Mutating a nanobody against HlyU

The target is the transcriptional activator HlyU from Phreatobacter stygius, or possibly one domain of it.

Target sequence: MSFLKSLFGRRAASEEAKAPDPAHALEYKGFVIRATPFKNEGQFQTAGSIEKEIDGVRQEHKFLRADRHASFEDAVTFSLSKGRQIIDEQGDRVFR

The binder is a 112-residue nanobody (VHH), numbered sequentially along its chain rather than by an antibody scheme.

Starting sequence: EVQLVESGGGLVQAGGSLRLSCVASGISISNKLFAWYRQPPGNERDWVATIFEDDTNYADSVKGRFTVSRDNAKNTLYLQMNSLEPEDTATYYCWDIPNKIWGQGTLVTVSS

Modelled complex:
């Protein structure tokens, strides 16, 4: 029962969390920025994550901005630019 | 009208090198998000690399062997492919992510 429950529970969780498209990610100053904009009321909202492995541990900072865009691809581009800006301002402190 | 034309493909021996070109018209490649994809015979297109301004990302299978670059004066993207393996055999496409435009591609065949 626990094996089957774990399998089905994990699959259900995976269906809600889509893997980010690797074509929408960049390496920047030792970090990885992933753009993950989402549809909200007919527009696409700026969103993404900043990741880095520090001392063997994967660190992640998720960000969201109020900016909305008519196209998904514009939101991707803007999200990548915001990720770079956050890294420039905070560096590793973004994880604290 | 945005148009992308790939070139530079051909037959090359394993361990060899090849440089692909993607000439863009109707759009500037500077400050834009572009990708290289490849489609092996009988398979789906696989992501190879992304470039946005000076920042890049590569698929694990090509990292360290492939390099994306651009020449803004020629409005051209490049894919430098080194240490080629038979598994790199595919039709290579550049892809304008914002406009979702593919070219016809350029065939790379890597022989053993």

The site on the target spans a loop (P22 to H24), strand residues (A25 to Y28, I33) and a helical face running from E73 to R84. The nanobody meets it mainly with its CDR2 and CDR3 loops. All structures and changes in binding here are computed, and none is measured. Each mutant is built on and compared with the reference, the best design so far, which is initially the starting sequence.

1. How does D55G+I97T, in CDR2 and CDR3, affect binding? Prediction: It ranks worse, and the reference stays. Binder D55 lies against target L26 and Y28 and forms a salt bridge with target R84. Glycine has no side chain to do either, a plausible cost. Meanwhile, position 97 trades target H24 for E73.

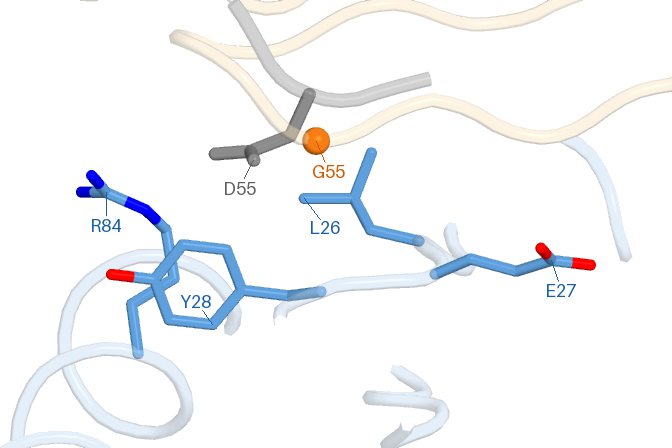
D55G near target L26, Y28 and R84, with the old side chain gray, the new one orange and target residues blue. Throughout, dashed lines are the polar contacts of just the one model drawn; some don't hold up in repeat predictions, and the text doesn't count them.

2. What follows from I97Y+P98R, both in CDR3? Prediction: The calculation strongly disfavors the pair. Binder Y97 keeps target H24 and adds E73, and R98 forms a salt bridge with target D74. However, binder T50 loses its packing against target A23, and F52 loses target T77. The bulkier CDR3 may disturb the fit of CDR2.

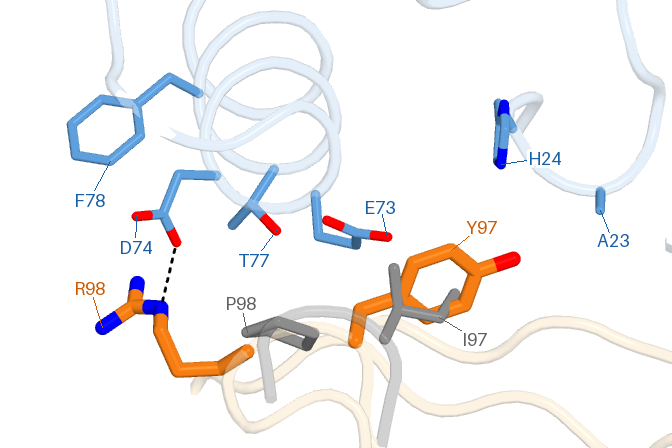
I97Y+P98R near target H24, E73 and D74, with the old binder laid onto the new pose.

3. How does I97L+N99T, also in CDR3, compare? Prediction: It ranks better and becomes the reference. Where isoleucine touches target H24, binder L97 rests against E73 and V76 of the target helix, whose nonpolar atoms may suit its shape. Position 99 makes no lasting contact before or after, and binder L33 loses target L80. Leucine is the likelier contributor, though it is not tested alone.

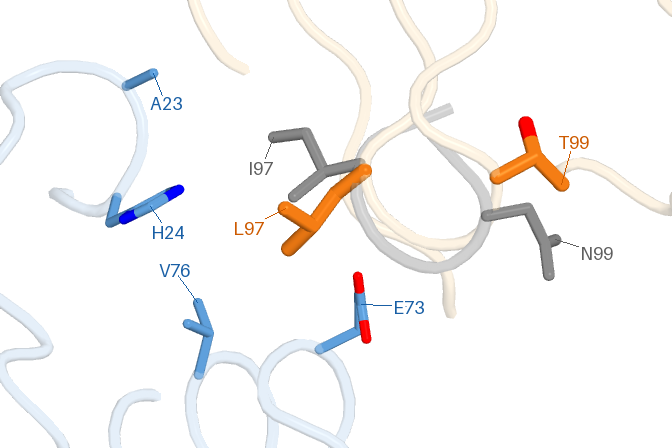
I97L+N99T near target H24, E73 and V76.

4. What happens with E53L+D55L in CDR2? Prediction: Affinity is predicted to decrease, so the pair is dropped. Both binder acids give up salt bridges with target R84, although binder D54 forms one instead. L55 lies against target L26, Y28 and R84, while L53 only grazes target S81. Binder F52 also loses target R84, and N57 loses target A25, so the exchange seemingly does not pay in this setting.

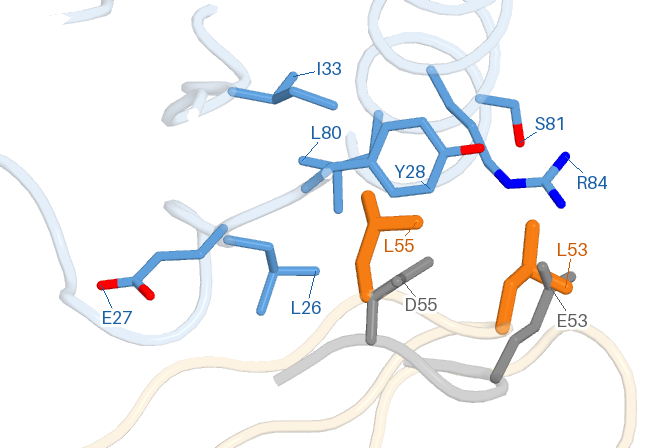
E53L+D55L near target L26, Y28, S81 and R84.

5. What about E53L+N57G, both in CDR2? Prediction: It ranks far worse and is discarded. The mutations remove the salt bridge from binder E53 to target R84 and the side chain that N57 lays against target A25 and L26. The mutant cannot be placed reliably on the target, so no new contacts are available to explain the result.

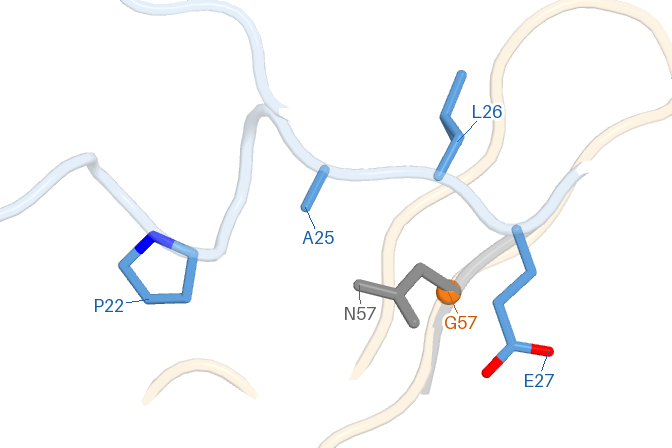
N57G near target A25 and L26.

6. How does D55L+N57G+P98K, across CDR2 and CDR3, fare? Prediction: It is predicted to improve binding and is the new reference. Binder L55 nestles among target L26, Y28, I33 and R84, a largely nonpolar patch that should suit leucine. Binder D54 takes over the salt bridge to R84 and touches Y28. K98 pairs with target D74, whereas proline only brushed E73. These gains apparently outweigh the fading contacts at position 57 and the loss of target L26 and R84 by binder F52. D55L and N57G each appeared in a poorer mutant, so the combination seems to matter.

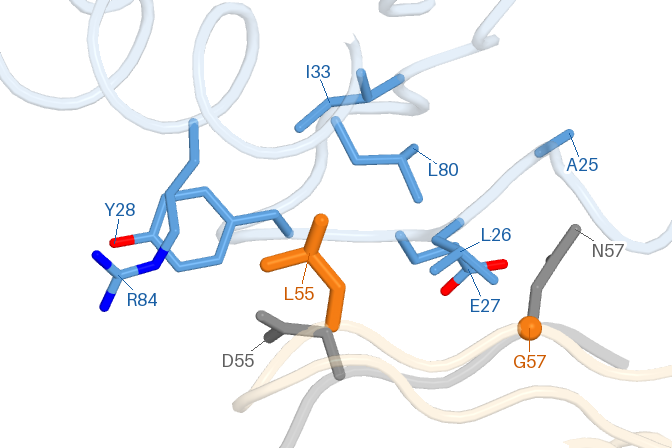
D55L+N57G near target A25, L26, Y28, I33 and R84.

7. What is the effect of F52G+L55N+K98D, across CDR2 and CDR3? Prediction: The set is predicted to be very damaging and is not kept. No dependable complex emerges. Binder F52 loses the ring that covers target T77 and L80, position 55 turns polar, and an acid replaces the lysine paired with target D74. Any of these could be responsible.

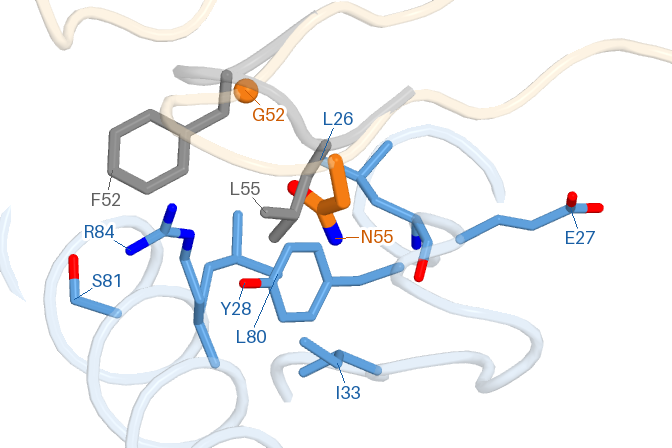
F52G+L55N near target L26, Y28, L80 and R84, with the mutant laid onto the reference pose.

8. Where does K32H+E53L, in CDR1 and CDR2, rank? Prediction: The calculation favors it, and it becomes the reference. Binder position 32 has no stable target contact with either residue, and position 53 only skims target S81 and R84 before and after. The contacts do not explain the gain. Unlike in mutants 4 and 5, however, E53 has no salt bridge left to lose, which may make it replaceable.

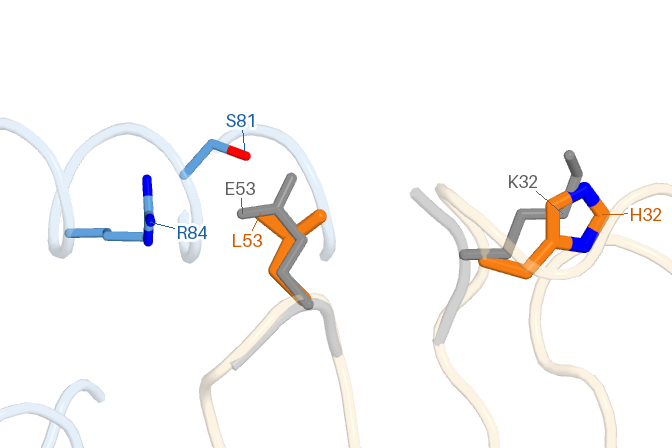
K32H+E53L near target S81 and R84.

9. What does D54A+K100T, in CDR2 and CDR3, do? Prediction: Computed affinity decreases sharply, and the reference stands. Binder A54 still touches target Y28 but cannot pair with R84, and T100 loses the lysine's packing and salt bridge with target E73. The nanobody shifts, and its T50 no longer hydrogen-bonds to the backbone of target A23. The two charge pairs probably help anchor opposite ends of the helical face.

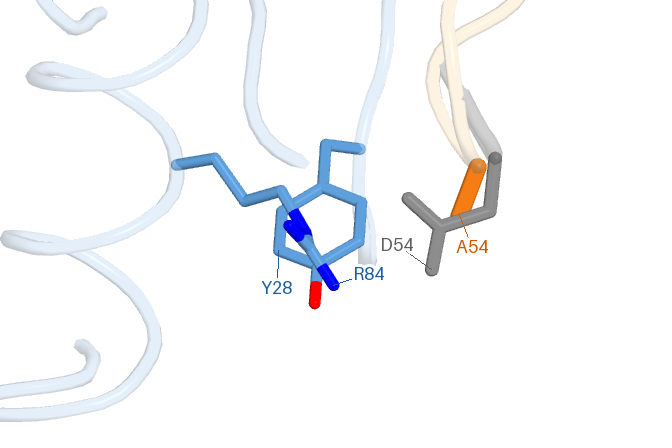
D54A near target Y28 and R84.

10. How is binding affected by L33Q+L55P, in CDR1 and CDR2? Prediction: The mutant is heavily disfavored and set aside, with its placement left uncertain. Binder L33 only lightly touches the target helix, whereas L55 by now contacts target L26, Y28, I33, L80 and R84. Proline would fill less of that patch and could distort the loop, though glutamine may also contribute.

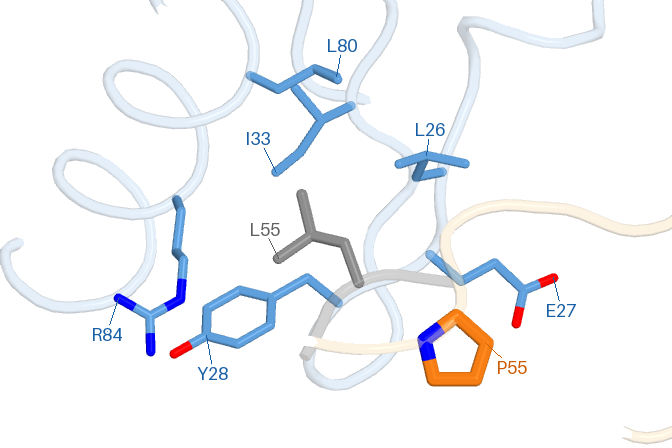
L55P near target L26, Y28, I33, L80 and R84, with the mutant laid onto the reference pose.

11. What results from F52Y+D54A in CDR2? Prediction: The pair is predicted to impair binding and is not adopted. Binder Y52 keeps the ring against target T77 and L80, and its hydroxyl can account for a new hydrogen bond to target S81. A54 loses both target Y28 and the R84 salt bridge, which probably costs more than that bond returns.

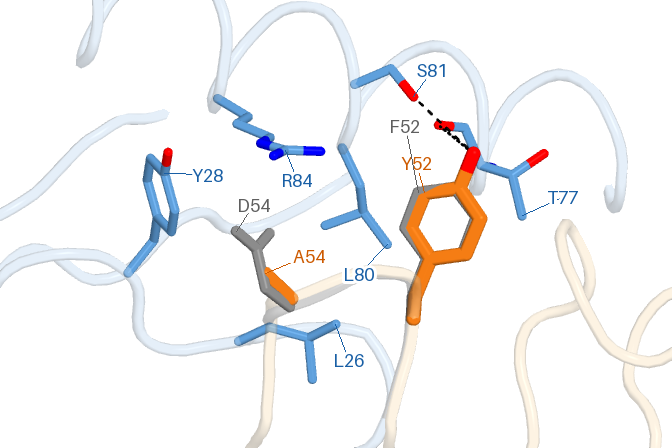
F52Y+D54A near target Y28, T77, L80, S81 and R84.

12. How does T50M+L53Q+D54Y, all in CDR2, perform? Prediction: It ranks much worse, leaving the reference unchanged. Binder M50 still touches target A23 and L26 but lacks threonine's hydrogen bond to the A23 backbone. Y54 keeps target Y28 without the R84 salt bridge, and position 53 remains peripheral. The nanobody moves and its W47 loses target A23, suggesting that nonpolar contact cannot replace the two polar links.

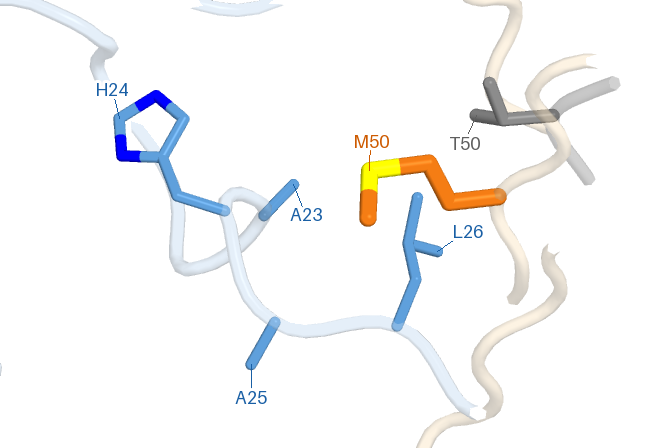
T50M near target A23 and L26.

13. What comes of L55W+L97W, in CDR2 and CDR3? Prediction: A large decrease in predicted affinity rules it out. Binder W55 hydrogen-bonds to the backbone of target E27 but loses I33 and L80. W97 adds target H24 and F72 and a hydrogen bond to the E73 backbone. The binding orientation changes, and binder W47 loses target A23, T50 its hydrogen bond, and D54 target Y28. One or both rings may be too large for the original fit.

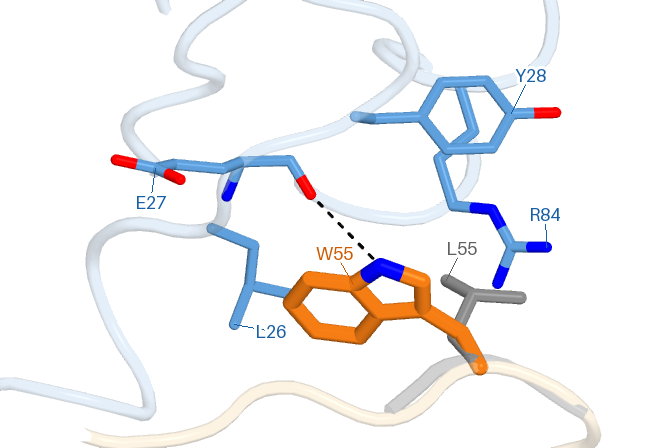
L55W near target L26, E27, Y28 and R84, with the old binder laid onto the new pose.

14. How does F52W+D54N in CDR2 compare? Prediction: The calculation disfavors it, and the reference holds. Binder W52 keeps target T77 and L80 and adds L26 and S81, but L55 loses target I33 and L80, perhaps through crowding. N54 holds neither target Y28 nor R84. Since asparagine is about the size of aspartate, the charge seems important here.

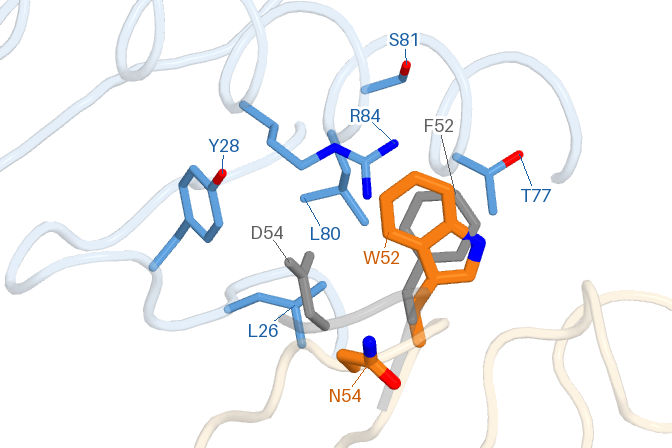
F52W+D54N near target L26, Y28, T77, L80 and R84.

15. What happens with L33T+T50D, in CDR1 and CDR2? Prediction: It is predicted to impair binding severely and is dropped. The model finds no trustworthy arrangement. Binder L33 contributes little direct contact, while T50 sits against target A23 and L26. Burying an acid beside those nonpolar residues is a plausible cause.

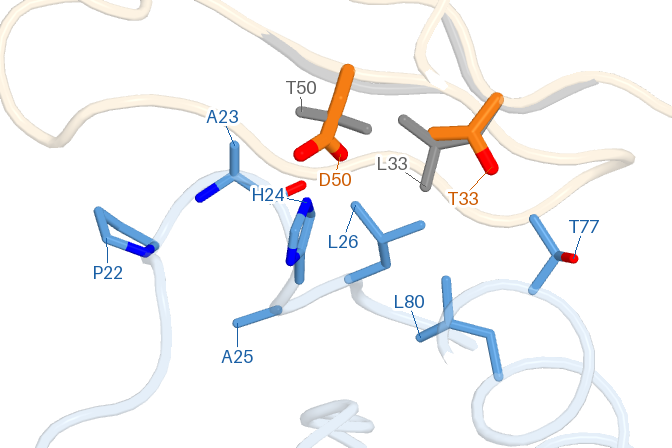
L33T+T50D near target A23, L26, T77 and L80, with the mutant laid onto the reference pose.

16. What is the effect of D54L+L55Q in CDR2? Prediction: It ranks far below the reference and is discarded, with no well-defined binding mode. Leucine at binder position 54 cannot form a salt bridge with target R84, and glutamine at 55 brings a polar group to the patch around target L26 and I33. Both changes look mismatched to their surroundings.

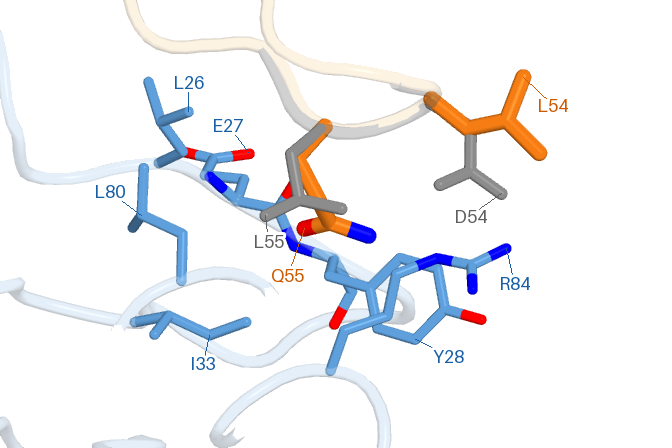
D54L+L55Q near target L26, Y28, I33 and R84, with the mutant laid onto the reference pose.

The best design overall is mutant 8, which carries K32H+E53L+D55L+N57G+I97L+P98K+N99T. It ranks far better than the start, and its interface is predicted with confidence.

Final sequence: EVQLVESGGGLVQAGGSLRLSCVASGISISNHLFAWYRQPPGNERDWVATIFLDLTGYADSVKGRFTVSRDNAKNTLYLQMNSLEPEDTATYYCWDLKTKIWGQGTLVTVSS

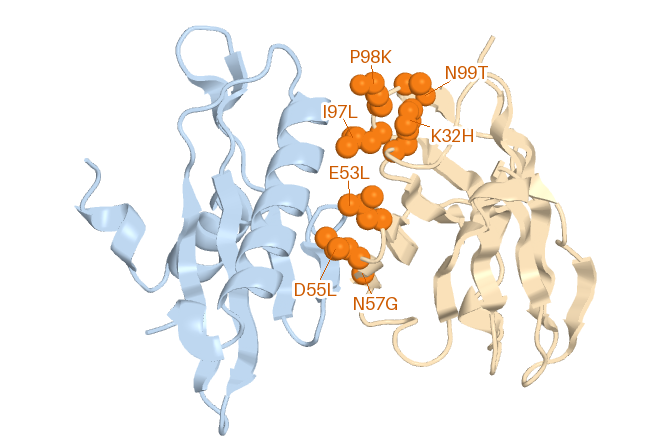
The final complex, with the target pale blue, the binder pale orange and the side chains that differ from the start as orange spheres.

Against this target, the predictions favor a nonpolar center flanked by complementary charges. The center uses phenylalanine at binder position 52 over target T77 and L80, and leucine at 55 among target L26, Y28, I33, L80 and R84. Leucine at 97 covers target E73 and V76. The charges are an acid at binder position 54 for target R84 and lysines at 98 and 100 for target D74 and E73. Along the target's loop and strand, binder W47 covers P22 and A23, the small hydroxyl-bearing T50 bonds to the A23 backbone, and T56 makes a backbone-to-backbone hydrogen bond with E27.

The calculations disfavor mutants that remove the acid at 54, replace T50, exchange L55 for a polar residue or proline, or put large rings at 55 or 97. Extra contacts seem to be of little use when they displace existing ones. Every mutant combines several mutations, so each single-position preference remains an inference.